# Reshaping a nanobody against a SnoaL-like protein

The nanobody covers a surface of beta strands and neighbouring loops on a SnoaL-like domain-containing protein from Roseobacteraceae. Aromatic and aliphatic side chains lie there among acidic, basic and polar ones.

Target sequence: MLDGSARSIAQDFLDRQGEATISGDVEATLGWCDIPCTLESIEGRAVAKNEAEMRAICVAFIKNLKEKRLTFMVRNCVEAILKDDDTIWAAYETRYVAEGNFRTEDPYVGFVILRRKEDRWKISTMQFAVSSNSPANATLRKWASEQN

Starting nanobody: QVQLQESGGGLVQAGGSLRLSCAASGRTDSVILYGWFRKAPGKEREFVAAIIVSSGSTYYADSVKGRFAFSRDNAKNTVYLQMNSLKPEDTAVYYCVAYGFKPFASDNSPFDIYWGQGTQVTVSS

Predicted complex (target, then binder):
């Protein structure tokens, strides 16, 4: 880990984006996303080319979290690199918790590229590395199949 | 850019042990994470274990936690999955995976995912 500032920025971002998402706030969740935004997993790759496409992904993800009755999304930034003043590459872990404090999903590790635009960090790329059954991977799998 | 070759699979009785190996070659200095996934007939591919290269931190699916141990030999560019207390439900093709940063972050896909060809593990009851 080369830069504690990059890790702190990425951790704060992941906490805020996670809170918007788990609370079901589609517009706040969309606000953390750059356009275009690349999403990738073991099942496929998709590029949300505009706000409407990115919104649809956010809606689907939030719907999946609600259907699974998940109440917390705990993220931990495990590595971060400040690639330049406006670009962070980070690896992170996500754990989901359901009602009654049960862990209902295997944890996953993902990668994110954050880009700063007008003093706000946004996701430009998100990769879901280590669990095919997570809500994130399920959402991407559905989105990728609909684009093909 | 990164090539992965698994080995160490085979047939073993329930309660037994196997050690899977994955030898990495090519641009291995770009790899951030190695993982193991498995695919059983009629089931989706599932996460088994991962290791972060820089920190050595390991992660396990709940179904294997306490039975499997993931490790890496930096000198040999090789990762290992020690599988103990094997159960019939561990029967699957096991795939090594590597996630690496591309040298140029301006691409639409700045990360690459590299998969091995898989090694069969069969656990008899």

Every structure and binding outcome here comes from computation, with no measurement behind it. Numbering runs sequentially along each chain, not by an antibody scheme. Each variant is compared with the parent sequence, the best design up to that point.

At the start, the binder's CDR1 meets target V109, F111 and V130, while CDR2 reaches target V78, E79 and E93. CDR3 extends from target I81 and W89 to Q127 and A129, and framework residues cover target I42 and V130.

## P to S at position 110

Problem. What happens when serine replaces this CDR3 proline?

Solution. The variant ranks worse and is set aside. Binder P110 rests against target I113 and T125, whereas the serine variant cannot be placed reliably. Serine offers less nonpolar surface and frees the backbone, and either change could matter.

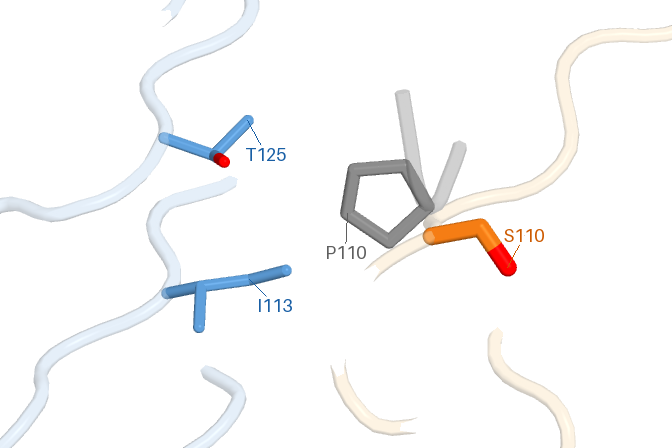
P to S at position 110 beside target I113 and T125, with the old side chain gray, the new one orange and target residues blue. The close-ups each come from a single predicted structure, whose polar contacts are dashed; some don't hold up in repeat predictions, and the text doesn't count them.

## S to R at position 57 and A to P at position 105

Problem. How does an arginine in CDR2 fare alongside a proline in CDR3?

Solution. The pair is predicted to bind more tightly, and both swaps enter the parent sequence. Binder S57 has no lasting partner, but R57 forms a salt bridge with target E93, despite the like charge of target R95 nearby. Binder P105 touches target W89, as alanine does. The charge pair or a stiffer loop may help, but neither is tested alone.

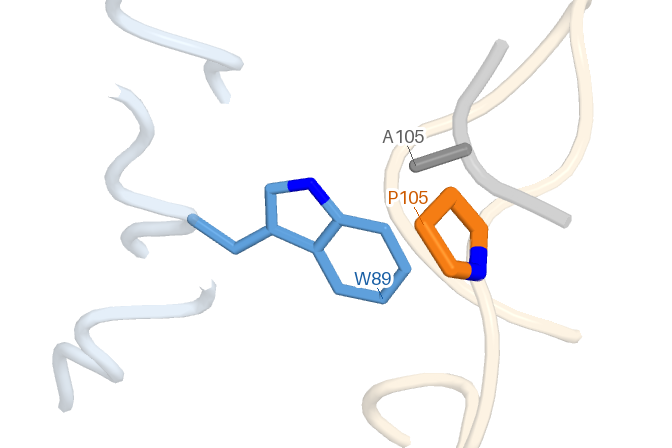
A to P at position 105, with target W89.

## I to K at position 32

Problem. What does lysine do at this CDR1 position?

Solution. Predicted binding weakens, so isoleucine stays. Binder I32 lies against target E79 and F111. Lysine could in principle pair with the glutamate, but no dependable arrangement emerges. A charge may be poorly accommodated beside the target's aromatic ring.

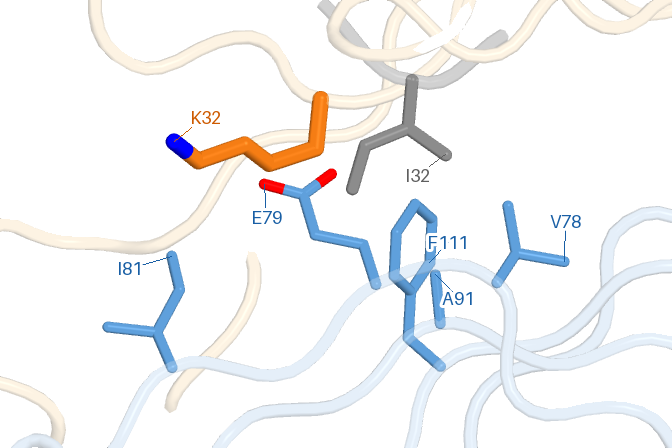
I to K at position 32, among target V78, E79, I81, A91 and F111.

## R to Y at position 57 and P to L at position 110

Problem. How do tyrosine and leucine compare with arginine and proline?

Solution. They rank worse, and neither is kept. Tyrosine cannot reproduce the salt bridge to target E93, and leucine replaces a rigid ring that now touches target W89 and I113. The variant's placement is uncertain, and the cost cannot be assigned to either swap.

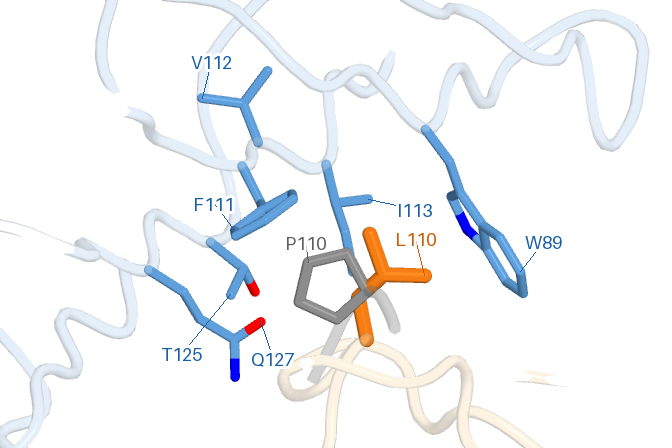
P to L at position 110, near target W89, F111, I113, T125 and Q127.

## S to F at position 109

Problem. What follows when a small polar CDR3 residue becomes aromatic?

Solution. The variant is predicted to bind more weakly and is dropped. Binder S109 hydrogen-bonds to target Q127, which a phenylalanine side chain cannot do. The missing hydroxyl or added bulk may be responsible, though the modelled complex is too uncertain to tell.

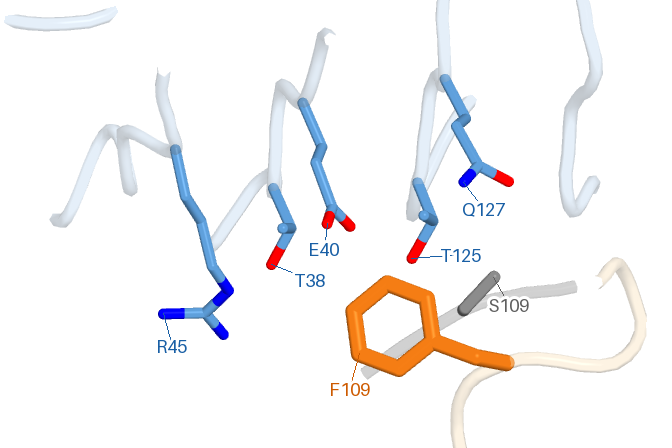
S to F at position 109, with target T38, E40, R45, T125 and Q127.

## F to E at position 101 and P to W at position 103

Problem. How does CDR3 respond to an acid at one position and tryptophan at another?

Solution. The variant ranks far worse, leaving the parent sequence unchanged. Binder F101 sits against target I81, W89 and A90, while binder P103 only grazes target K83. No reliable placement survives the swaps. A carboxylate facing that nonpolar patch is a plausible cause, although replacing proline may also disturb the loop.

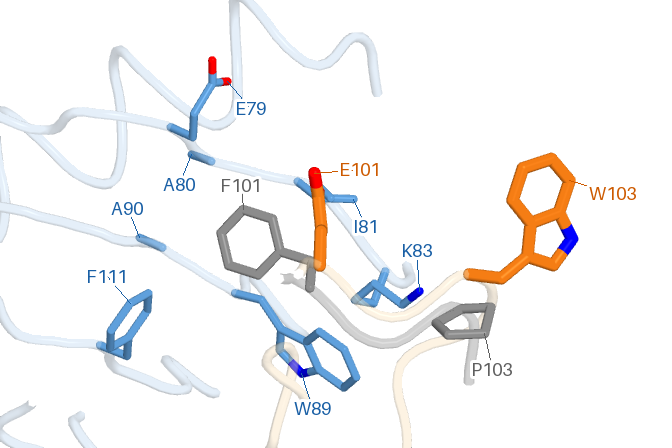
F to E at position 101 and P to W at position 103, laid onto the earlier design's pose near target I81, K83, W89 and A90.

## Y to K at position 99

Problem. What is the effect of exchanging this CDR3 tyrosine for lysine?

Solution. Predicted binding is far weaker, and tyrosine stays. Binder Y99 contacts target F111 and A129 and hydrogen-bonds to the latter's backbone. The lysine variant has no trustworthy position on the target. A flexible, charged chain probably substitutes poorly for a flat ring with a hydroxyl tip.

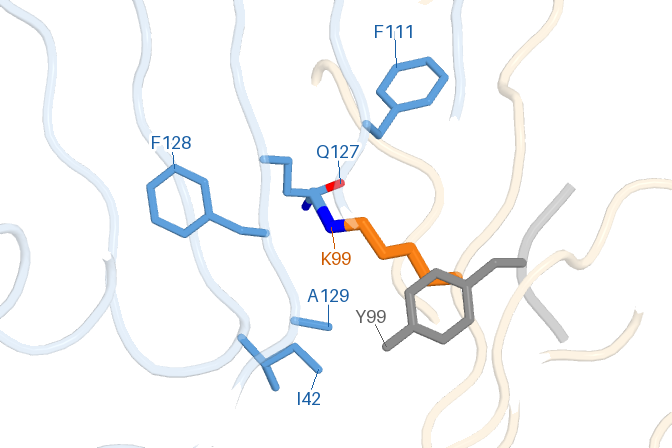
Y to K at position 99, among target I42, F111, Q127, F128 and A129.

## F to V at position 111

Problem. How does a smaller hydrophobic residue fare at this CDR3 position?

Solution. It ranks far better, and valine joins the parent sequence. The binder's phenylalanine lies against target F111 and Q127. Valine keeps the packing against target F111 only, and binder P105 loses touch with target W89. These contacts do not explain the gain, though a compact nonpolar side chain may let the loop settle more comfortably.

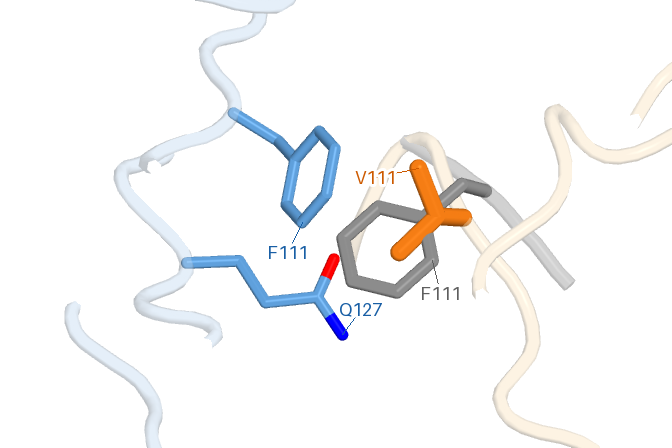
F to V at binder position 111, with target F111 and Q127.

## F to W at position 101

Problem. What does a larger aromatic ring do here?

Solution. The variant is predicted to bind more tightly and becomes the parent sequence. Binder W101 retains phenylalanine's contacts with target E79, I81, W89 and A90, reaches target A91, and adds a hydrogen bond to target E79. Tryptophan's broad ring and NH donor appear to suit a nonpolar patch with an acidic edge.

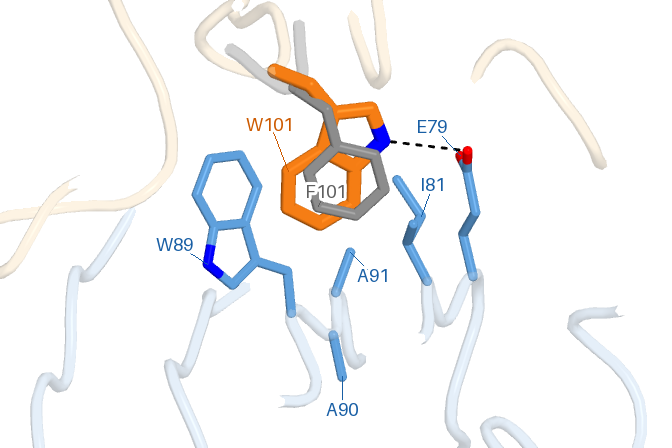
F to W at position 101, with target E79, I81, W89, A90 and A91.

## S to F at position 109 and I to Y at position 113

Problem. How does the design fare with these aromatic residues in CDR3?

Solution. It ranks worse, and both swaps are dropped. Binder S109 touches target Q127, whereas F109 also reaches target T38, E40, R45 and T125. Binder I113 skims target I42 and Q127, while Y113 meets target S41 and I42 and hydrogen-bonds to the target F128 backbone. However, binder N108 loses its hydrogen bond to target R45. Covering charged groups with a nonpolar ring may cost more than the added contact returns.

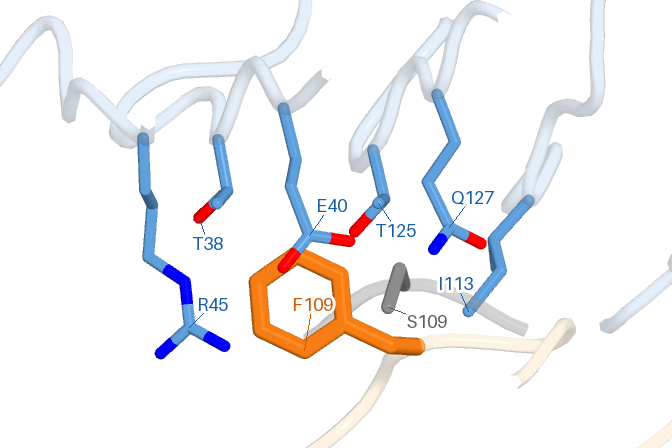
S to F at position 109, near target T38, E40, R45, T125 and Q127.

## D to G at position 107

Problem. What happens when this CDR3 aspartate becomes glycine?

Solution. The ranking is about the same, and the parent sequence stands. The salt bridge to target R115 disappears, and glycine finds no steady partner. Other contacts shift both ways: binder N108 loses its bond to target R45, while binder P105 regains target W89. Such changes may offset one another.

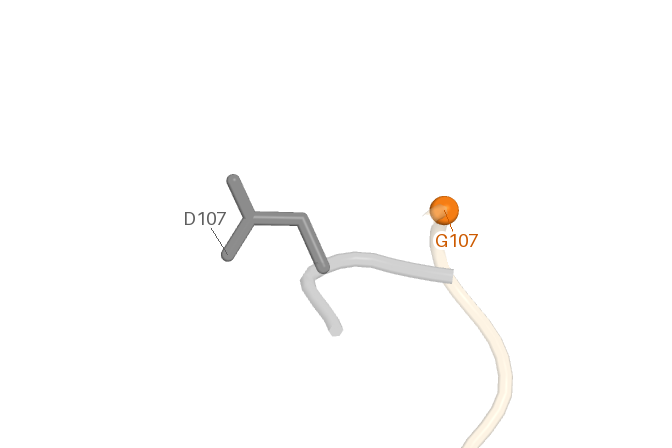
D to G at position 107, with the old binder laid onto the new pose and no target residue close enough to draw.

## Y to V at position 59 and K to W at position 102

Problem. What comes of shrinking a CDR2 residue while enlarging one in CDR3?

Solution. Weaker binding is predicted, so neither swap is kept. Binder V59 still touches target E93, P107 and V109 but lacks tyrosine's hydrogen bond to that glutamate. Binder W102 loses lysine's contact with target W89. The whole nanobody shifts, breaking the salt bridge from binder K65 to target D106. Either swap could be responsible.

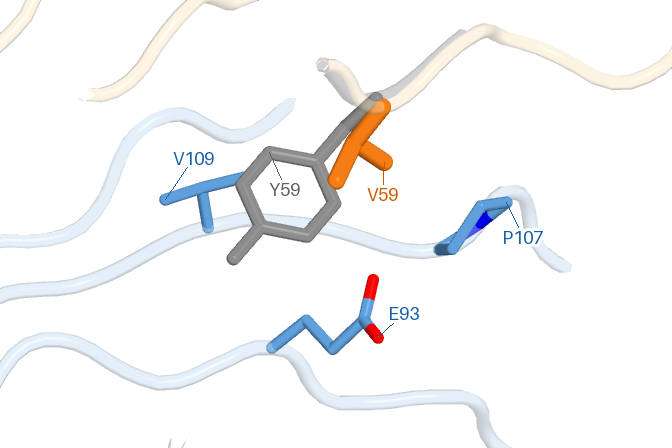
Y to V at position 59 beside target E93, P107 and V109, with the old binder laid onto the new pose.

## K to A at position 102 and I to Y at position 113

Problem. How does trimming the lysine combine with introducing a tyrosine?

Solution. The variant ranks about level and is not adopted. Binder A102 still touches target W89, suggesting that this contact needs no charge. Binder Y113 meets target S41 and I42 and hydrogen-bonds to target Q127, while binder S109 loses contact with that glutamine.

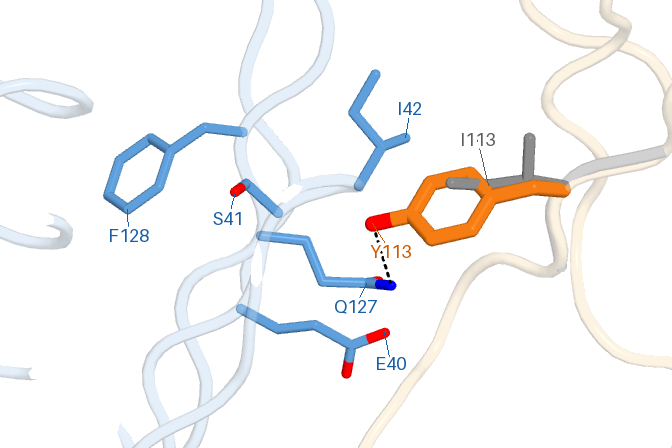
I to Y at position 113, with target E40, S41, I42, Q127 and F128.

## I to V at position 32 and I to Y at position 113

Problem. What if that tyrosine accompanies a shorter CDR1 side chain?

Solution. Predicted binding is essentially unchanged, and the parent sequence stays. Binder V32 preserves isoleucine's contact with target F111, consistent with a preference for nonpolar residues there. Binder Y113 gains hydrogen bonds to target E40 and Q127 without evident benefit to the pair.

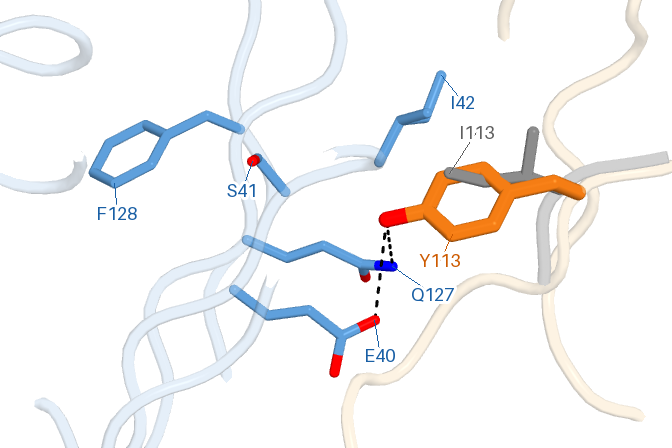
I to Y at position 113, beside target E40, I42 and Q127.

## K to S at position 102 and N to S at position 108

Problem. How do serines perform at these CDR3 positions?

Solution. They rank about the same and are not carried forward. Binder S102 maintains contact with target W89. Binder N108 hydrogen-bonds to target R45 and, through its backbone, to target T125, whereas S108 touches target T38 instead. Those bonds seem dispensable in this setting.

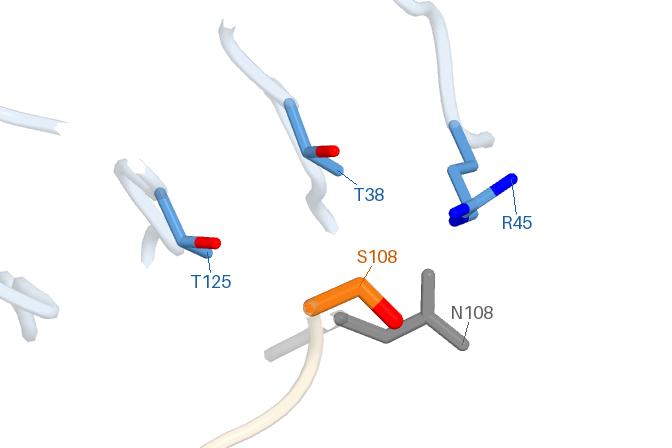
N to S at position 108, with target T38, R45 and T125.

## I to Y at position 113

Problem. What does this swap do by itself?

Solution. Predicted binding hardly changes, so isoleucine remains. Tyrosine replaces glancing contacts with packing against target S41 and I42 and a hydrogen bond to target Q127, perhaps only repaying the cost of displacing water. Its neutrality points to binder F109 as the likelier liability in their earlier pairing.

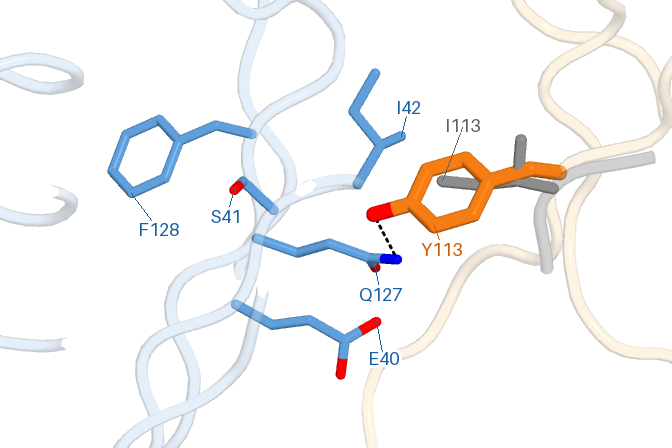
I to Y at position 113, near target S41, I42 and Q127.

## V to S at position 111

Problem. What happens when this compact side chain becomes smaller and polar?

Solution. The variant ranks far worse, and valine is retained. Binder V111 touches target F111 and makes a backbone hydrogen bond to target Q127. Serine bonds to that glutamine but loses the aromatic contact, and binder W101 loses its hold on target E79. Taken with phenylalanine's result, this suggests that the position needs both modest size and hydrophobicity.

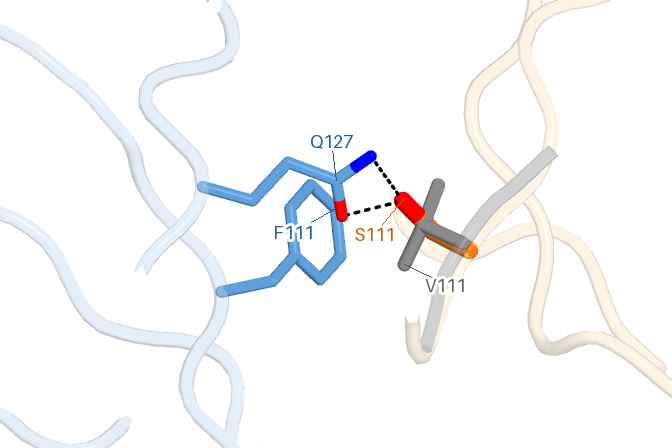
V to S at binder position 111, with target F111 and Q127.

## N to L at position 108

Problem. How does leucine compare with the similarly sized asparagine?

Solution. The two rank about equally, and asparagine stays. Leucine rests against target R45 instead of hydrogen-bonding to it, and its backbone still bonds to target T125. As the serine variant also suggests, this position seems tolerant of different chemistry.

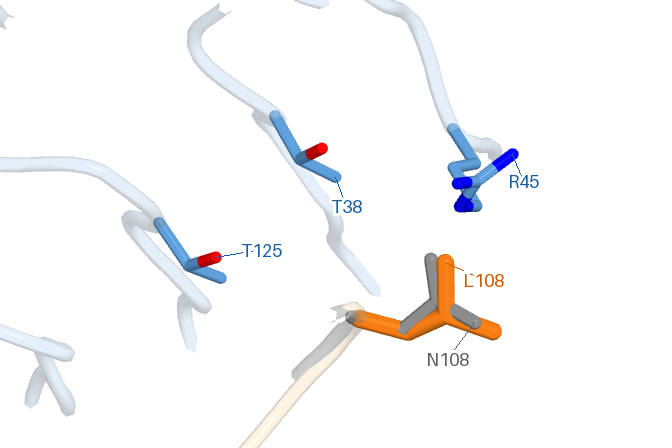
N to L at position 108, with target T38, R45 and T125.

## The resulting design and what the target favors

Best sequence overall: QVQLQESGGGLVQAGGSLRLSCAASGRTDSVILYGWFRKAPGKEREFVAAIIVSSGRTYYADSVKGRFAFSRDNAKNTVYLQMNSLKPEDTAVYYCVAYGWKPFPSDNSPVDIYWGQGTQVTVSS

This design ranks far better than the start, and its interface is predicted with confidence. It carries S to R at position 57, F to W at position 101, A to P at position 105 and F to V at position 111.

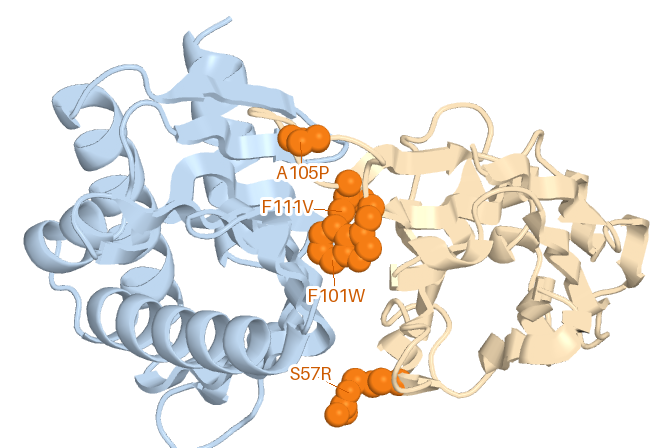
The whole final complex, with the target pale blue, the binder pale orange and side chains that differ from the start as orange spheres.

The predictions favor well-fitted nonpolar contact around target F111: valine at binder position 111, tyrosine at 99, and isoleucine or valine at 32. Tryptophan at binder position 101 suits target I81 and W89 while bonding to target E79. Proline is preferred at binder position 110, and serine over phenylalanine at 109. Binder R57 and Y59 supply polar partners for target E93, although their support, like that for binder P105, comes only from paired swaps.

Binder positions 107, 108 and 113 appear tolerant, as does 102 toward small residues, and extra contacts alone do not assure a better ranking. The predictions disfavor lysine at binder positions 32 and 99, probably an acid at 101, an aromatic ring at 109, and either a bulky ring or a small polar side chain at 111.